An aspartate lies at the heart of this binding site, on a helical surface where acidic side chains mingle with nonpolar ones. The target is a four-helix bundle protein from Chloroflexota, possibly one domain of a longer chain, and the binder is a nanobody.

Target sequence: MPYERLEDLRVYQTAIEIADAIWDETIHWKFFEKDTLGKQLVRAADSISANIAESYGRTGTKDVVHFLIYARGSLYETKDHLEKALRRKLVSPDRGIAILKRLAELAPALNAYITAKRKILRQRPTT

Starting nanobody: QVQLVESGGGLVQAGGSLRLSCAASRRTSNILNMAWFRQAPGKEREFVAKINMGIDYTTYGDSVKGRFTISRDKGKNTVYLQMDSLKPEDTAVYYCAADVLPPGGSLSSRQYYWGQGTQVTVSS

Structure prediction before any mutation:
């Protein structure tokens, strides 16, 4: 089976790219917006990649799937906070839509990755 | 390991344009961002522009916003800096930089890898 290093995993790379863009966007917000919605948005975005990385450090396949499901939760939380930022005009439409598009592309890729790991958990018995 | 090769520098009159290019090594696919910095004589290195390679999300330094445009080739680790409405104060060595995801995803050790630089001189 081909070994894939964490830094070469596309869902991880995409999660980091999203987190970087959200950091670059939010770091220039005024204090109140940064201290409220900005903190939540950055934390949620950073948690996507952090949970994927956590799954790579696990030896049990159930634990791997568990942390990938947490990453999926953080993805949806990031989308929710970013949509609030757009509605509150903290992010220009063009820049917010670019990030939302990448989130929308990450969701099915992450779901496919979770499904693949779940198949390993349910693979035919070998005992 | 990333190797960066800049090109496109030169001498241009004020109000003119130049296009810089930077190609990254084919040996890495884990470049997250590519950027341009510049350093004028006697000054500290200044951020010019950055592009997020996965999103095409761009960021500009205040002094170049509206005049410079960063872009990239799809599917390649090559970036461009289109420099329009050039001013004498844009005279500097321009450095390409790559932000590479470290082995094992160790984000605490992220740092830019730097090119050798290309000279841009804007005459009045």
């Amino acid at each position: 089976m081909p070994y894939e290093r964490l830094e070469d995993l596309r869902v991880y790379q995409t999660a980091i790219e999203i987190a970087d863009a959200i950091w670059d966007e939010t770091i220039h917000w005024k204090f109140f917006e940064k201290d409220t919605l900005g903190k939540q948005l950055v934390r949620a975005a950073d948690s996507i990649s952090a949970n994927i990385a956590e799954s790579y450090g696990r030896t049990g396949t159930k634990d791997v799937v568990h942390f990938l499901i947490y990453a999926r939760g953080s993805l949806y939380e990031t989308k929710d906070h970013l949509e609030k930022a757009l509605r509150r005009k903290l992010v220009s439409p063009d820049r917010g839509i670019a990030i939302l598009k990448r989130l929308a592309e990450l969701a099915p890729a992450l779901n496919a990755y979770i499904t693949a790991k779940r198949k390993i958990l349910r693979q035919r018995p070998t005992t | 390991q990333v190797q960066l090769v800049e090109s496109g520098g030169g001498l241009v009159q004020a109000g003119g344009s130049l296009r810089l290019s930077c190609a990254a090594s084919r040996r890495t696919s884990n470049i997250l961002n590519m950027a341009w910095f510049r350093q004028a004589p006697g000054k500290e290195r200044e951020f010019v522009a950055k592009i997020n390679m996965g999103i095409d999300y761009t960021t500009y330094g205040d002094s170049v916003k509206g005049r410079f445009t960063i872009s990239r080739d799809k599917g390649k680790n090559t970036v461009y800096l289109q420099m329009d409405s050039l001013k004498p104060e844009d005279t500097a060595v321009y450095y390409c930089a790559a932000d590479v995801l470290p082995p094992g995803g160790s984000l605490s050790s992220r740092q830019y890898y730097w090119g050798q630089g290309t000279q841009v001189t804007v005459s009045s």

All structures and binding effects here are computed by a model, and none is measured. Numbering runs sequentially along each chain, not by an antibody scheme.

That aspartate is the target's Asp20. In the starting complex it forms a hydrogen bond with the binder's Asn33, in CDR1, and a salt bridge with Arg110, in CDR3, while the binder's Asp99 brings a like charge close by. CDR2 lies toward the target's Asp24, Glu25 and Arg95, and CDR3 reaches toward Glu7 and Tyr12. Every substitution is in the binder, and each mutant is built on and compared with the incumbent, the best design so far.

Computationally, the binder carrying Y57E binds far less favorably than the incumbent. Tyr57, in CDR2, rests against the target's Ala21, Glu25, Arg95 and Ile99 and hydrogen-bonds to Glu25 and Arg95. With glutamate, the model cannot place the binder reliably. The likely cost is the loss of a broad ring, perhaps compounded by a negative charge beside Glu25.

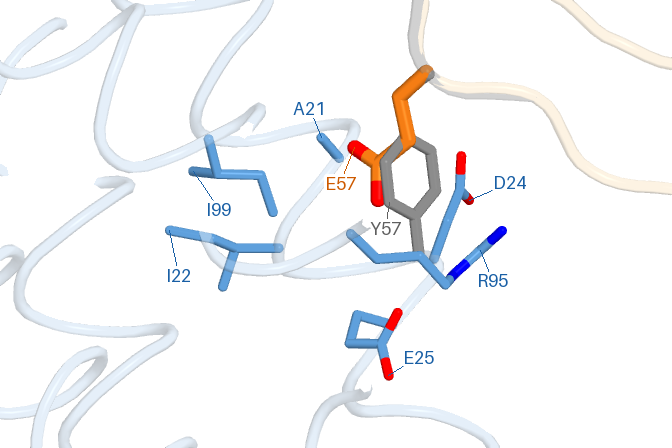
Y57E overlaid on the earlier pose near Ala21, Glu25, Arg95 and Ile99, with the old side chain gray, the new one orange and target residues blue. Each close-up shows one of several predicted models, with close polar atoms joined by dashes; the description keeps to bonds found in a majority of the models.

Owing to T58E, the modelled complex weakens. Thr58, also in CDR2, hydrogen-bonds to the target's Arg95 through its backbone, and the mutant has no dependable pose. Glutamate has the same backbone groups, so the contacts do not explain the loss.

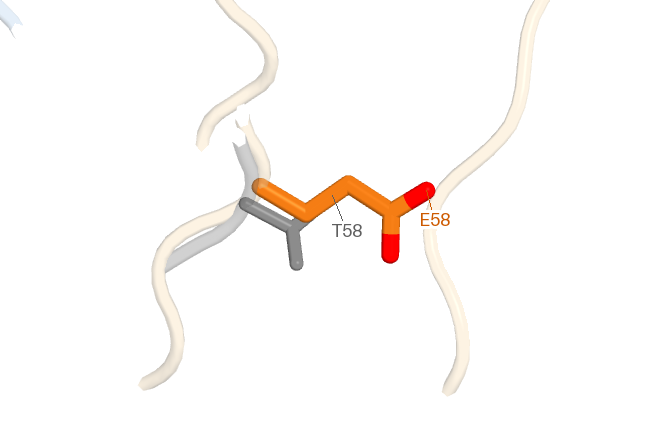
T58E, with no target residue near enough to be drawn.

Against the target, the form with L101I and G104L is predicted to perform better than the incumbent. Both positions are in CDR3. Leu101 lies against the target's Glu7 and Tyr12, whereas Ile101 meets Glu7, Gln13 and Ile16. Leu104 keeps the backbone hydrogen bond that glycine makes to Glu7. Elsewhere, the binder's Leu32 gains contact with Asp20 and its Leu107 leaves Ile16. Isoleucine may fit this patch better, but the gain belongs to the pair, and both are carried forward.

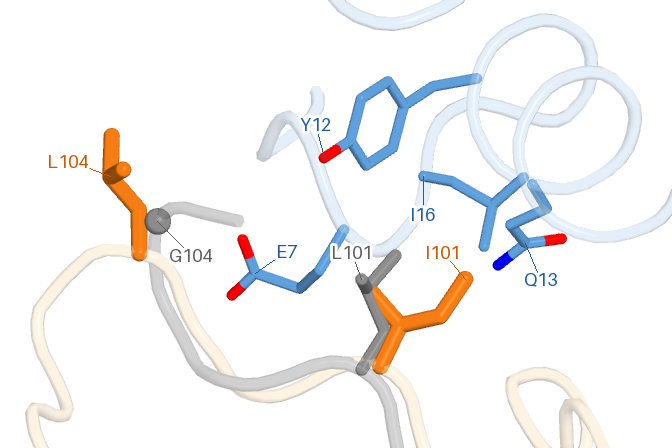
L101I and G104L with the target's Glu7, Tyr12, Gln13 and Ile16.

According to the structural model, N30Y greatly increases binding to the target. Asn30, in CDR1, only grazes the target's Glu7 and Gln13. Tyrosine lies against Gln13 and Glu17 and hydrogen-bonds to Glu17. A ring can cover the aliphatic stems of polar side chains while its hydroxyl engages a carboxylate. That apparently outweighs losing the binder's Gly54 backbone bond to Arg102 and its Tyr57 contact with Ile99. This mutant becomes the incumbent.

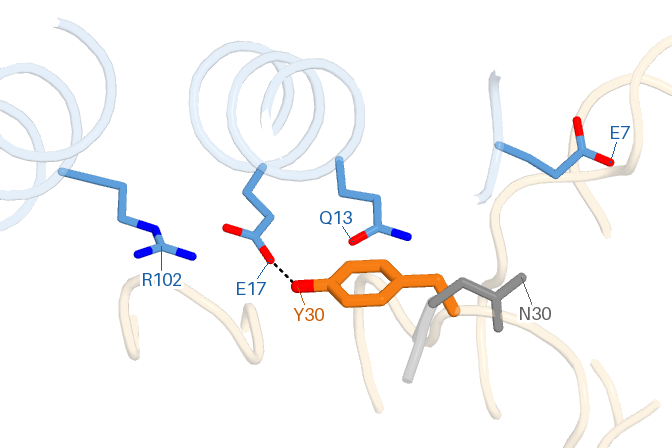
N30Y with the target's Glu7, Gln13, Glu17 and Arg102.

With G54D and I101Y, the computed binding is far less favorable than the incumbent's. Gly54, in CDR2, just brushes the target's Glu17 and Arg102, while Ile101 sits against Glu7, Tyr12 and Gln13. No trustworthy pose emerges for the mutant. Aspartate might repel Glu17, or tyrosine might crowd its neighbors, but the effects cannot be separated.

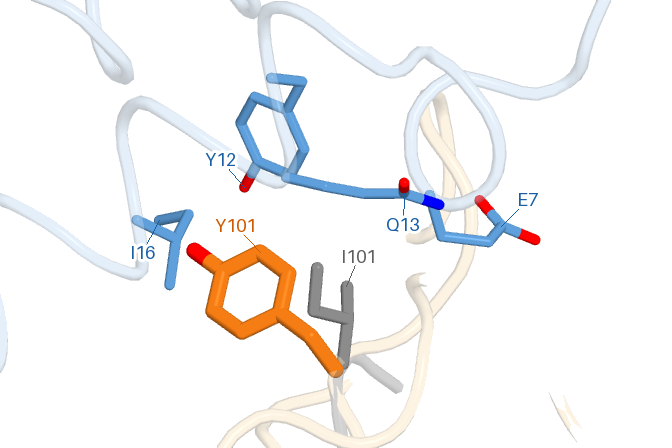
I101Y overlaid on the earlier pose beside Glu7, Tyr12, Gln13 and Ile16.

Owing to R110L, the predicted complex weakens sharply. Leucine cannot replace the salt bridge from Arg110 to the target's Asp20. The binder adopts a different pose, with Leu110 against the target's Tyr76 and Glu77, outside the original site. This suggests that the arginine helps set where the nanobody docks.

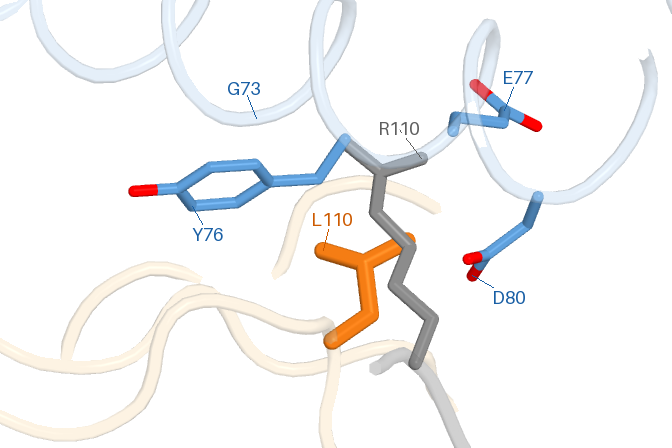
R110L, with the old binder overlaid on the new pose, near Tyr76, Glu77 and Asp80.

The Y30V form performs far worse than the incumbent in the calculation. Valine still touches the target's Gln13 but gives up both the packing and the hydrogen bond with Glu17, presumably being too short and lacking a donor. The binder's Gly54 and Tyr57 recover their contacts with Arg102 and Ile99, and its Ile55 leaves Ile99, an exchange that does not make up the loss.

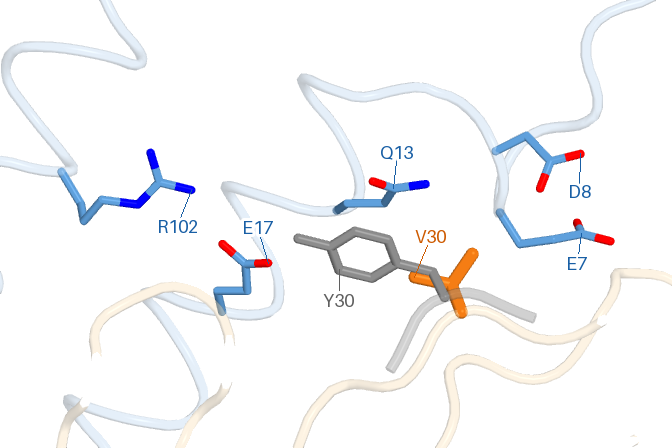
Y30V with the target's Glu7, Gln13, Glu17 and Arg102.

According to the model, R110Q greatly decreases binding. Glutamine is polar and can donate hydrogen bonds, but it has no charge. The salt bridge to the target's Asp20 disappears and the pose changes, putting Gln110 against the target's Asp80. Polarity alone seems insufficient here.

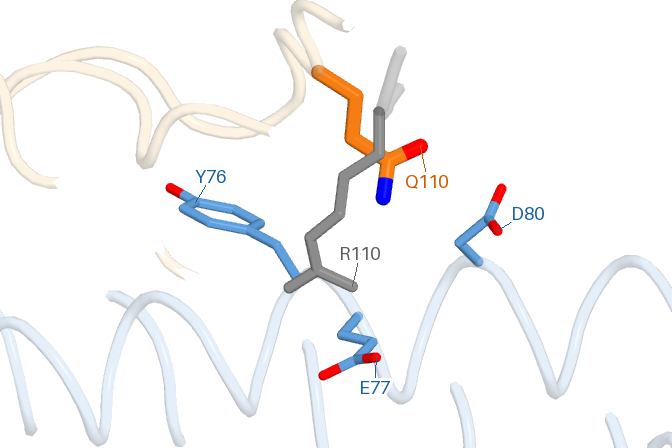
R110Q, with the old binder overlaid on the new pose, near Tyr76, Glu77 and Asp80.

Computationally, the binder carrying K50Y and L104N compares very unfavorably with the incumbent. Lys50, in CDR2, forms a salt bridge with the target's Asp24, and Leu104 bonds to Glu7 through its backbone. The mutant's placement is uncertain. Removing a positive charge from an acidic surface is a plausible cause, although neither substitution is tested alone.

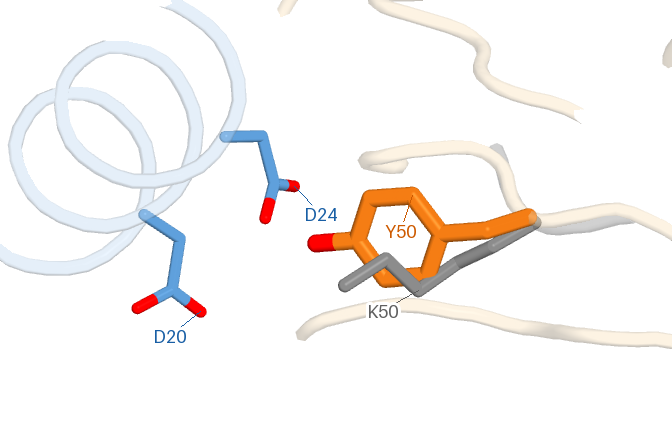
K50Y overlaid on the earlier pose beside Asp20 and Asp24.

With Y30R, the modelled complex weakens. Arginine might seem a natural partner for the target's Glu17, yet it abandons tyrosine's contacts with Gln13 and Glu17. It lies against Glu7 and approaches the target's Arg5, a like charge. The binder's Gly54 and Tyr57 again regain Arg102 and Ile99. An acidic neighborhood does not guarantee that an added positive charge finds a salt bridge.

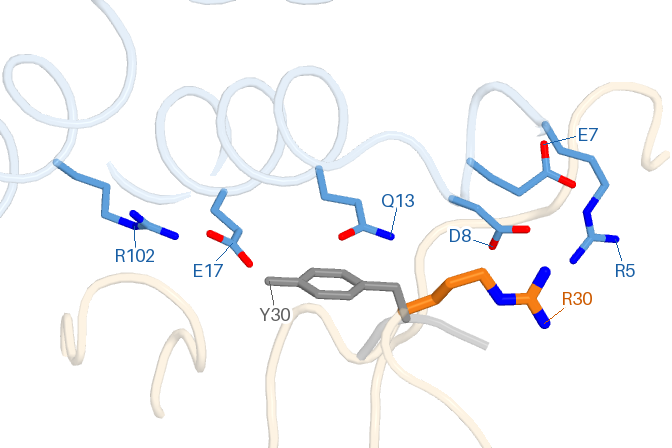
Y30R with the target's Arg5, Glu7, Gln13 and Glu17.

Against the target, the Y57G form is expected to perform far worse than the incumbent. Here Tyr57 covers the target's Ala21, Asp24, Glu25 and Arg95, with hydrogen bonds to Glu25 and Arg95, whereas glycine merely skims Arg95. The binder's Ile55 trades Glu17 and Ile18 for Ala21, and its Asn52 loses the bond to the Glu17 backbone. Since glycine adds no charge, the missing tyrosine is probably trouble enough, and it may also brace the rest of CDR2.

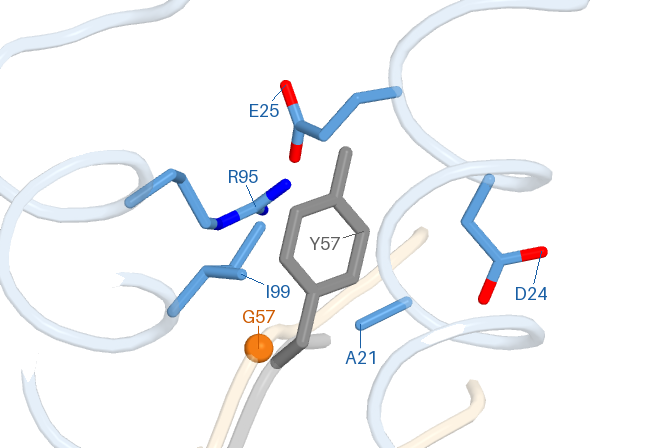
Y57G with the target's Ala21, Asp24, Glu25 and Arg95.

In the structural model, R110K greatly decreases binding. Lysine keeps the positive charge, yet where arginine pairs with the target's Asp20, this mutant yields no credible pose. Arginine reaches farther, and its flat guanidinium group can engage both oxygens of a carboxylate. We can infer that geometry matters as well as charge.

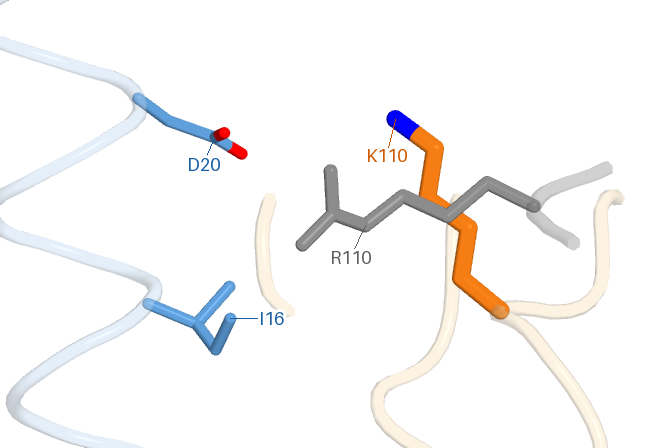
R110K overlaid on the earlier pose beside Ile16 and Asp20.

The binder carrying R110P is computed to bind far less favorably than the incumbent, and again it has no reliable placement. Proline offers nothing to the target's Asp20 and restricts the CDR3 backbone. Because leucine, glutamine and lysine also fare badly, the shared loss of arginine is the simplest explanation.

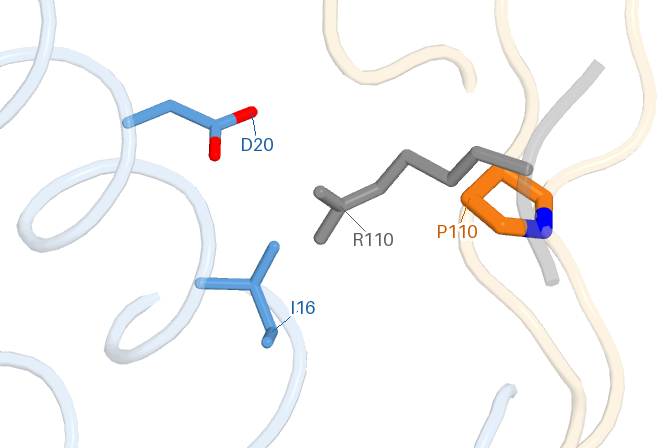
R110P overlaid on the earlier pose beside Ile16 and Asp20.

Owing to L32V and L104G, the predicted complex strengthens. In CDR1, Leu32 touches the target's Ile16 in the incumbent, while the smaller valine meets both Ile16 and Glu17. Position 104 returns to glycine and keeps its backbone bond to Glu7, suggesting that the leucine side chain is dispensable. Valine may sit more snugly on the helix, but the credit cannot be divided. Both substitutions enter the incumbent.

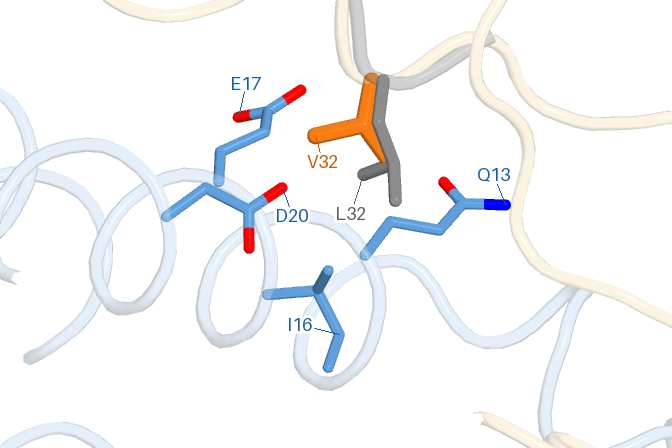
L32V with the target's Gln13, Ile16, Glu17 and Asp20.

The form with I101Y and G105P performs far worse than the incumbent in the model. Ile101 spans the target's Glu7, Tyr12, Gln13 and Ile16. Tyrosine keeps Tyr12 and Ile16 and adds a hydrogen bond to Tyr12. Gly105 lightly touches Leu6, Glu7 and Tyr12, while proline makes no lasting contact. The binder's Pro102 picks up Glu7 and its Val32 shifts from Glu17 to Asp20, but the Gly104 bond to Glu7 and the Arg110 salt bridge to Asp20 both vanish. Either substitution could be reshaping CDR3, at a cost that the new hydrogen bond does not repay.

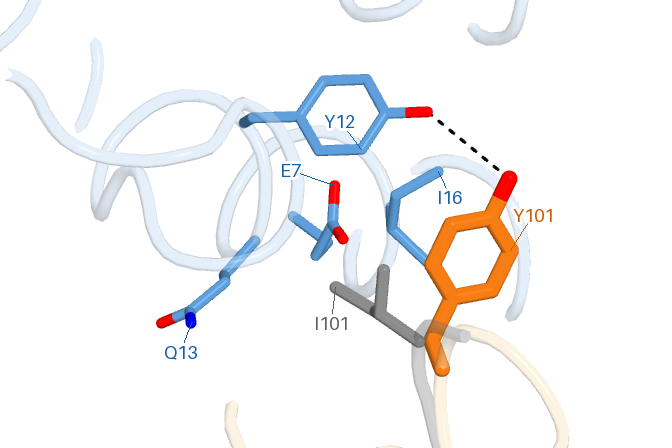
I101Y with the target's Glu7, Tyr12, Gln13 and Ile16.

According to the model, Y30S strongly reduces binding. Serine retains a hydroxyl, but it bonds to the backbone of the target's Glu7, and tyrosine's contacts with Gln13 and Glu17 are gone. The binder's Ile55 also loses Glu17. A hydroxyl apparently needs a long enough side chain to deliver it to Glu17.

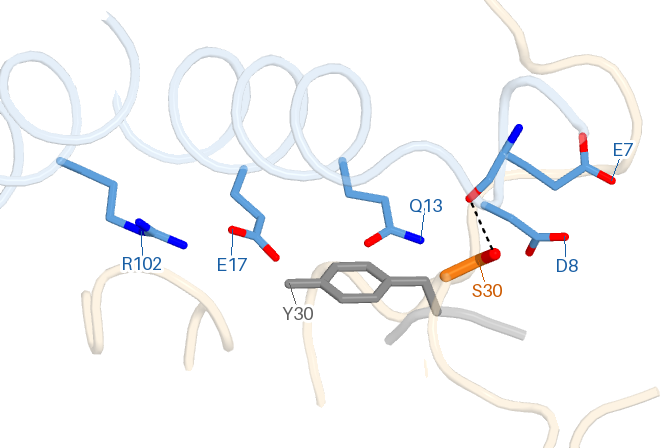
Y30S with the target's Glu7, Gln13, Glu17 and Arg102.

Computationally, Y30V, now made in the Val32 and Gly104 background, binds far less favorably than the incumbent. This time valine rests on the target's Glu7, holding neither Gln13 nor Glu17. The binder gains backbone hydrogen bonds from Gly54 to Arg102 and from Ser106 to Tyr12, without compensation enough. The preference for tyrosine thus holds in both backgrounds.

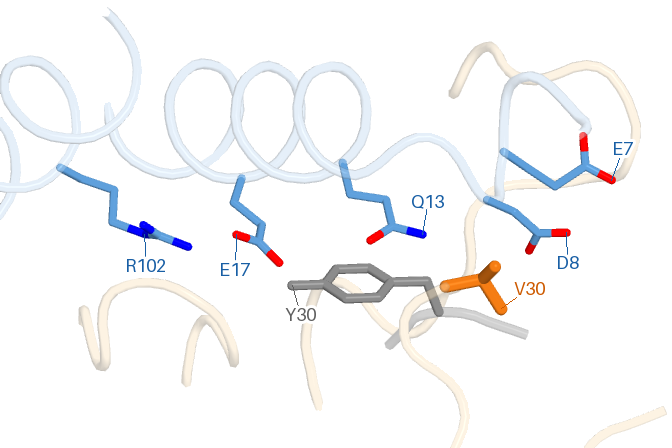
Y30V in the newer background, with the target's Glu7, Gln13, Glu17 and Arg102.

Owing to Y30F, the modelled complex weakens greatly. Phenylalanine keeps the ring against the target's Gln13 and Glu17 and also reaches Ile16, but it cannot hydrogen-bond to Glu17. The binder's Val32, Asn52 and Gly54 gain contacts with Asp20, Glu17 and Arg102, respectively, while its Ile101 loses Glu7, Tyr12 and Gln13. Only the hydroxyl has been removed, so together with serine this suggests that the position needs both ring and hydroxyl.

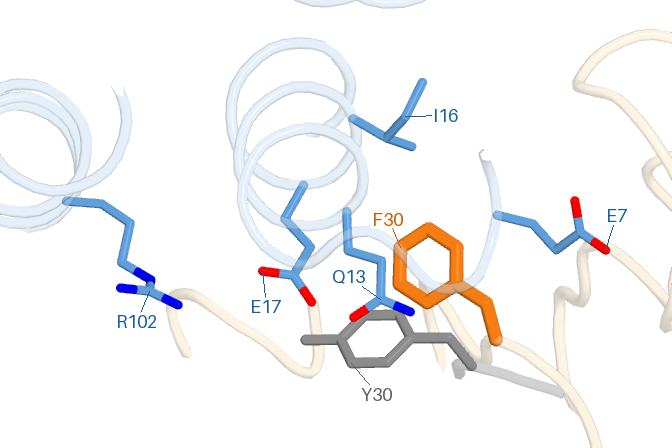
Y30F with the target's Gln13, Ile16 and Glu17.

The best design overall is the one reached with L32V and L104G, which differs from the start by N30Y, L32V and L101I. It is predicted to bind far better than the starting nanobody, and its interface is modelled with confidence.

Final nanobody: QVQLVESGGGLVQAGGSLRLSCAASRRTSYIVNMAWFRQAPGKEREFVAKINMGIDYTTYGDSVKGRFTISRDKGKNTVYLQMDSLKPEDTAVYYCAADVIPPGGSLSSRQYYWGQGTQVTVSS

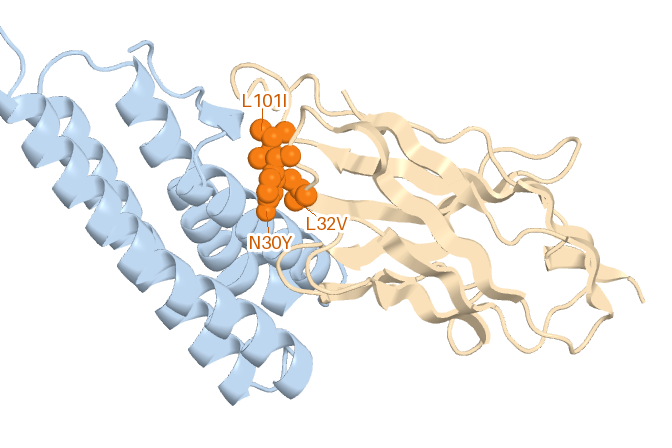
The whole final complex, with the target pale blue, the binder pale orange and the side chains that differ from the start as orange spheres.

The predictions favor a binder whose interface rests on Arg110, Tyr30 and Tyr57. The target's Asp20 calls for arginine at 110, where even lysine falls far short. Its Gln13 and Glu17 call for tyrosine at 30, supplying a ring to pack and a hydroxyl to bond. The patch around Ala21, Glu25 and Arg95 is best served, among the residues tried, by tyrosine at 57.

Around these, the model favors compact, branched nonpolar side chains near the target's Ile16, namely Val32 and Ile101, and a lysine at 50 facing Asp24, though all this evidence comes from paired substitutions. Glycine suffices at 104, where the backbone makes the bond. The predictions argue against glutamate at 57 or 58 and against shortening either tyrosine. More tentatively, they discourage aspartate at 54, tyrosine at 101 and proline at 105. Above all, they disfavor changes that give up the salt bridge to Asp20 or the tyrosine's hydrogen bond to Glu17, even when new contacts appear elsewhere.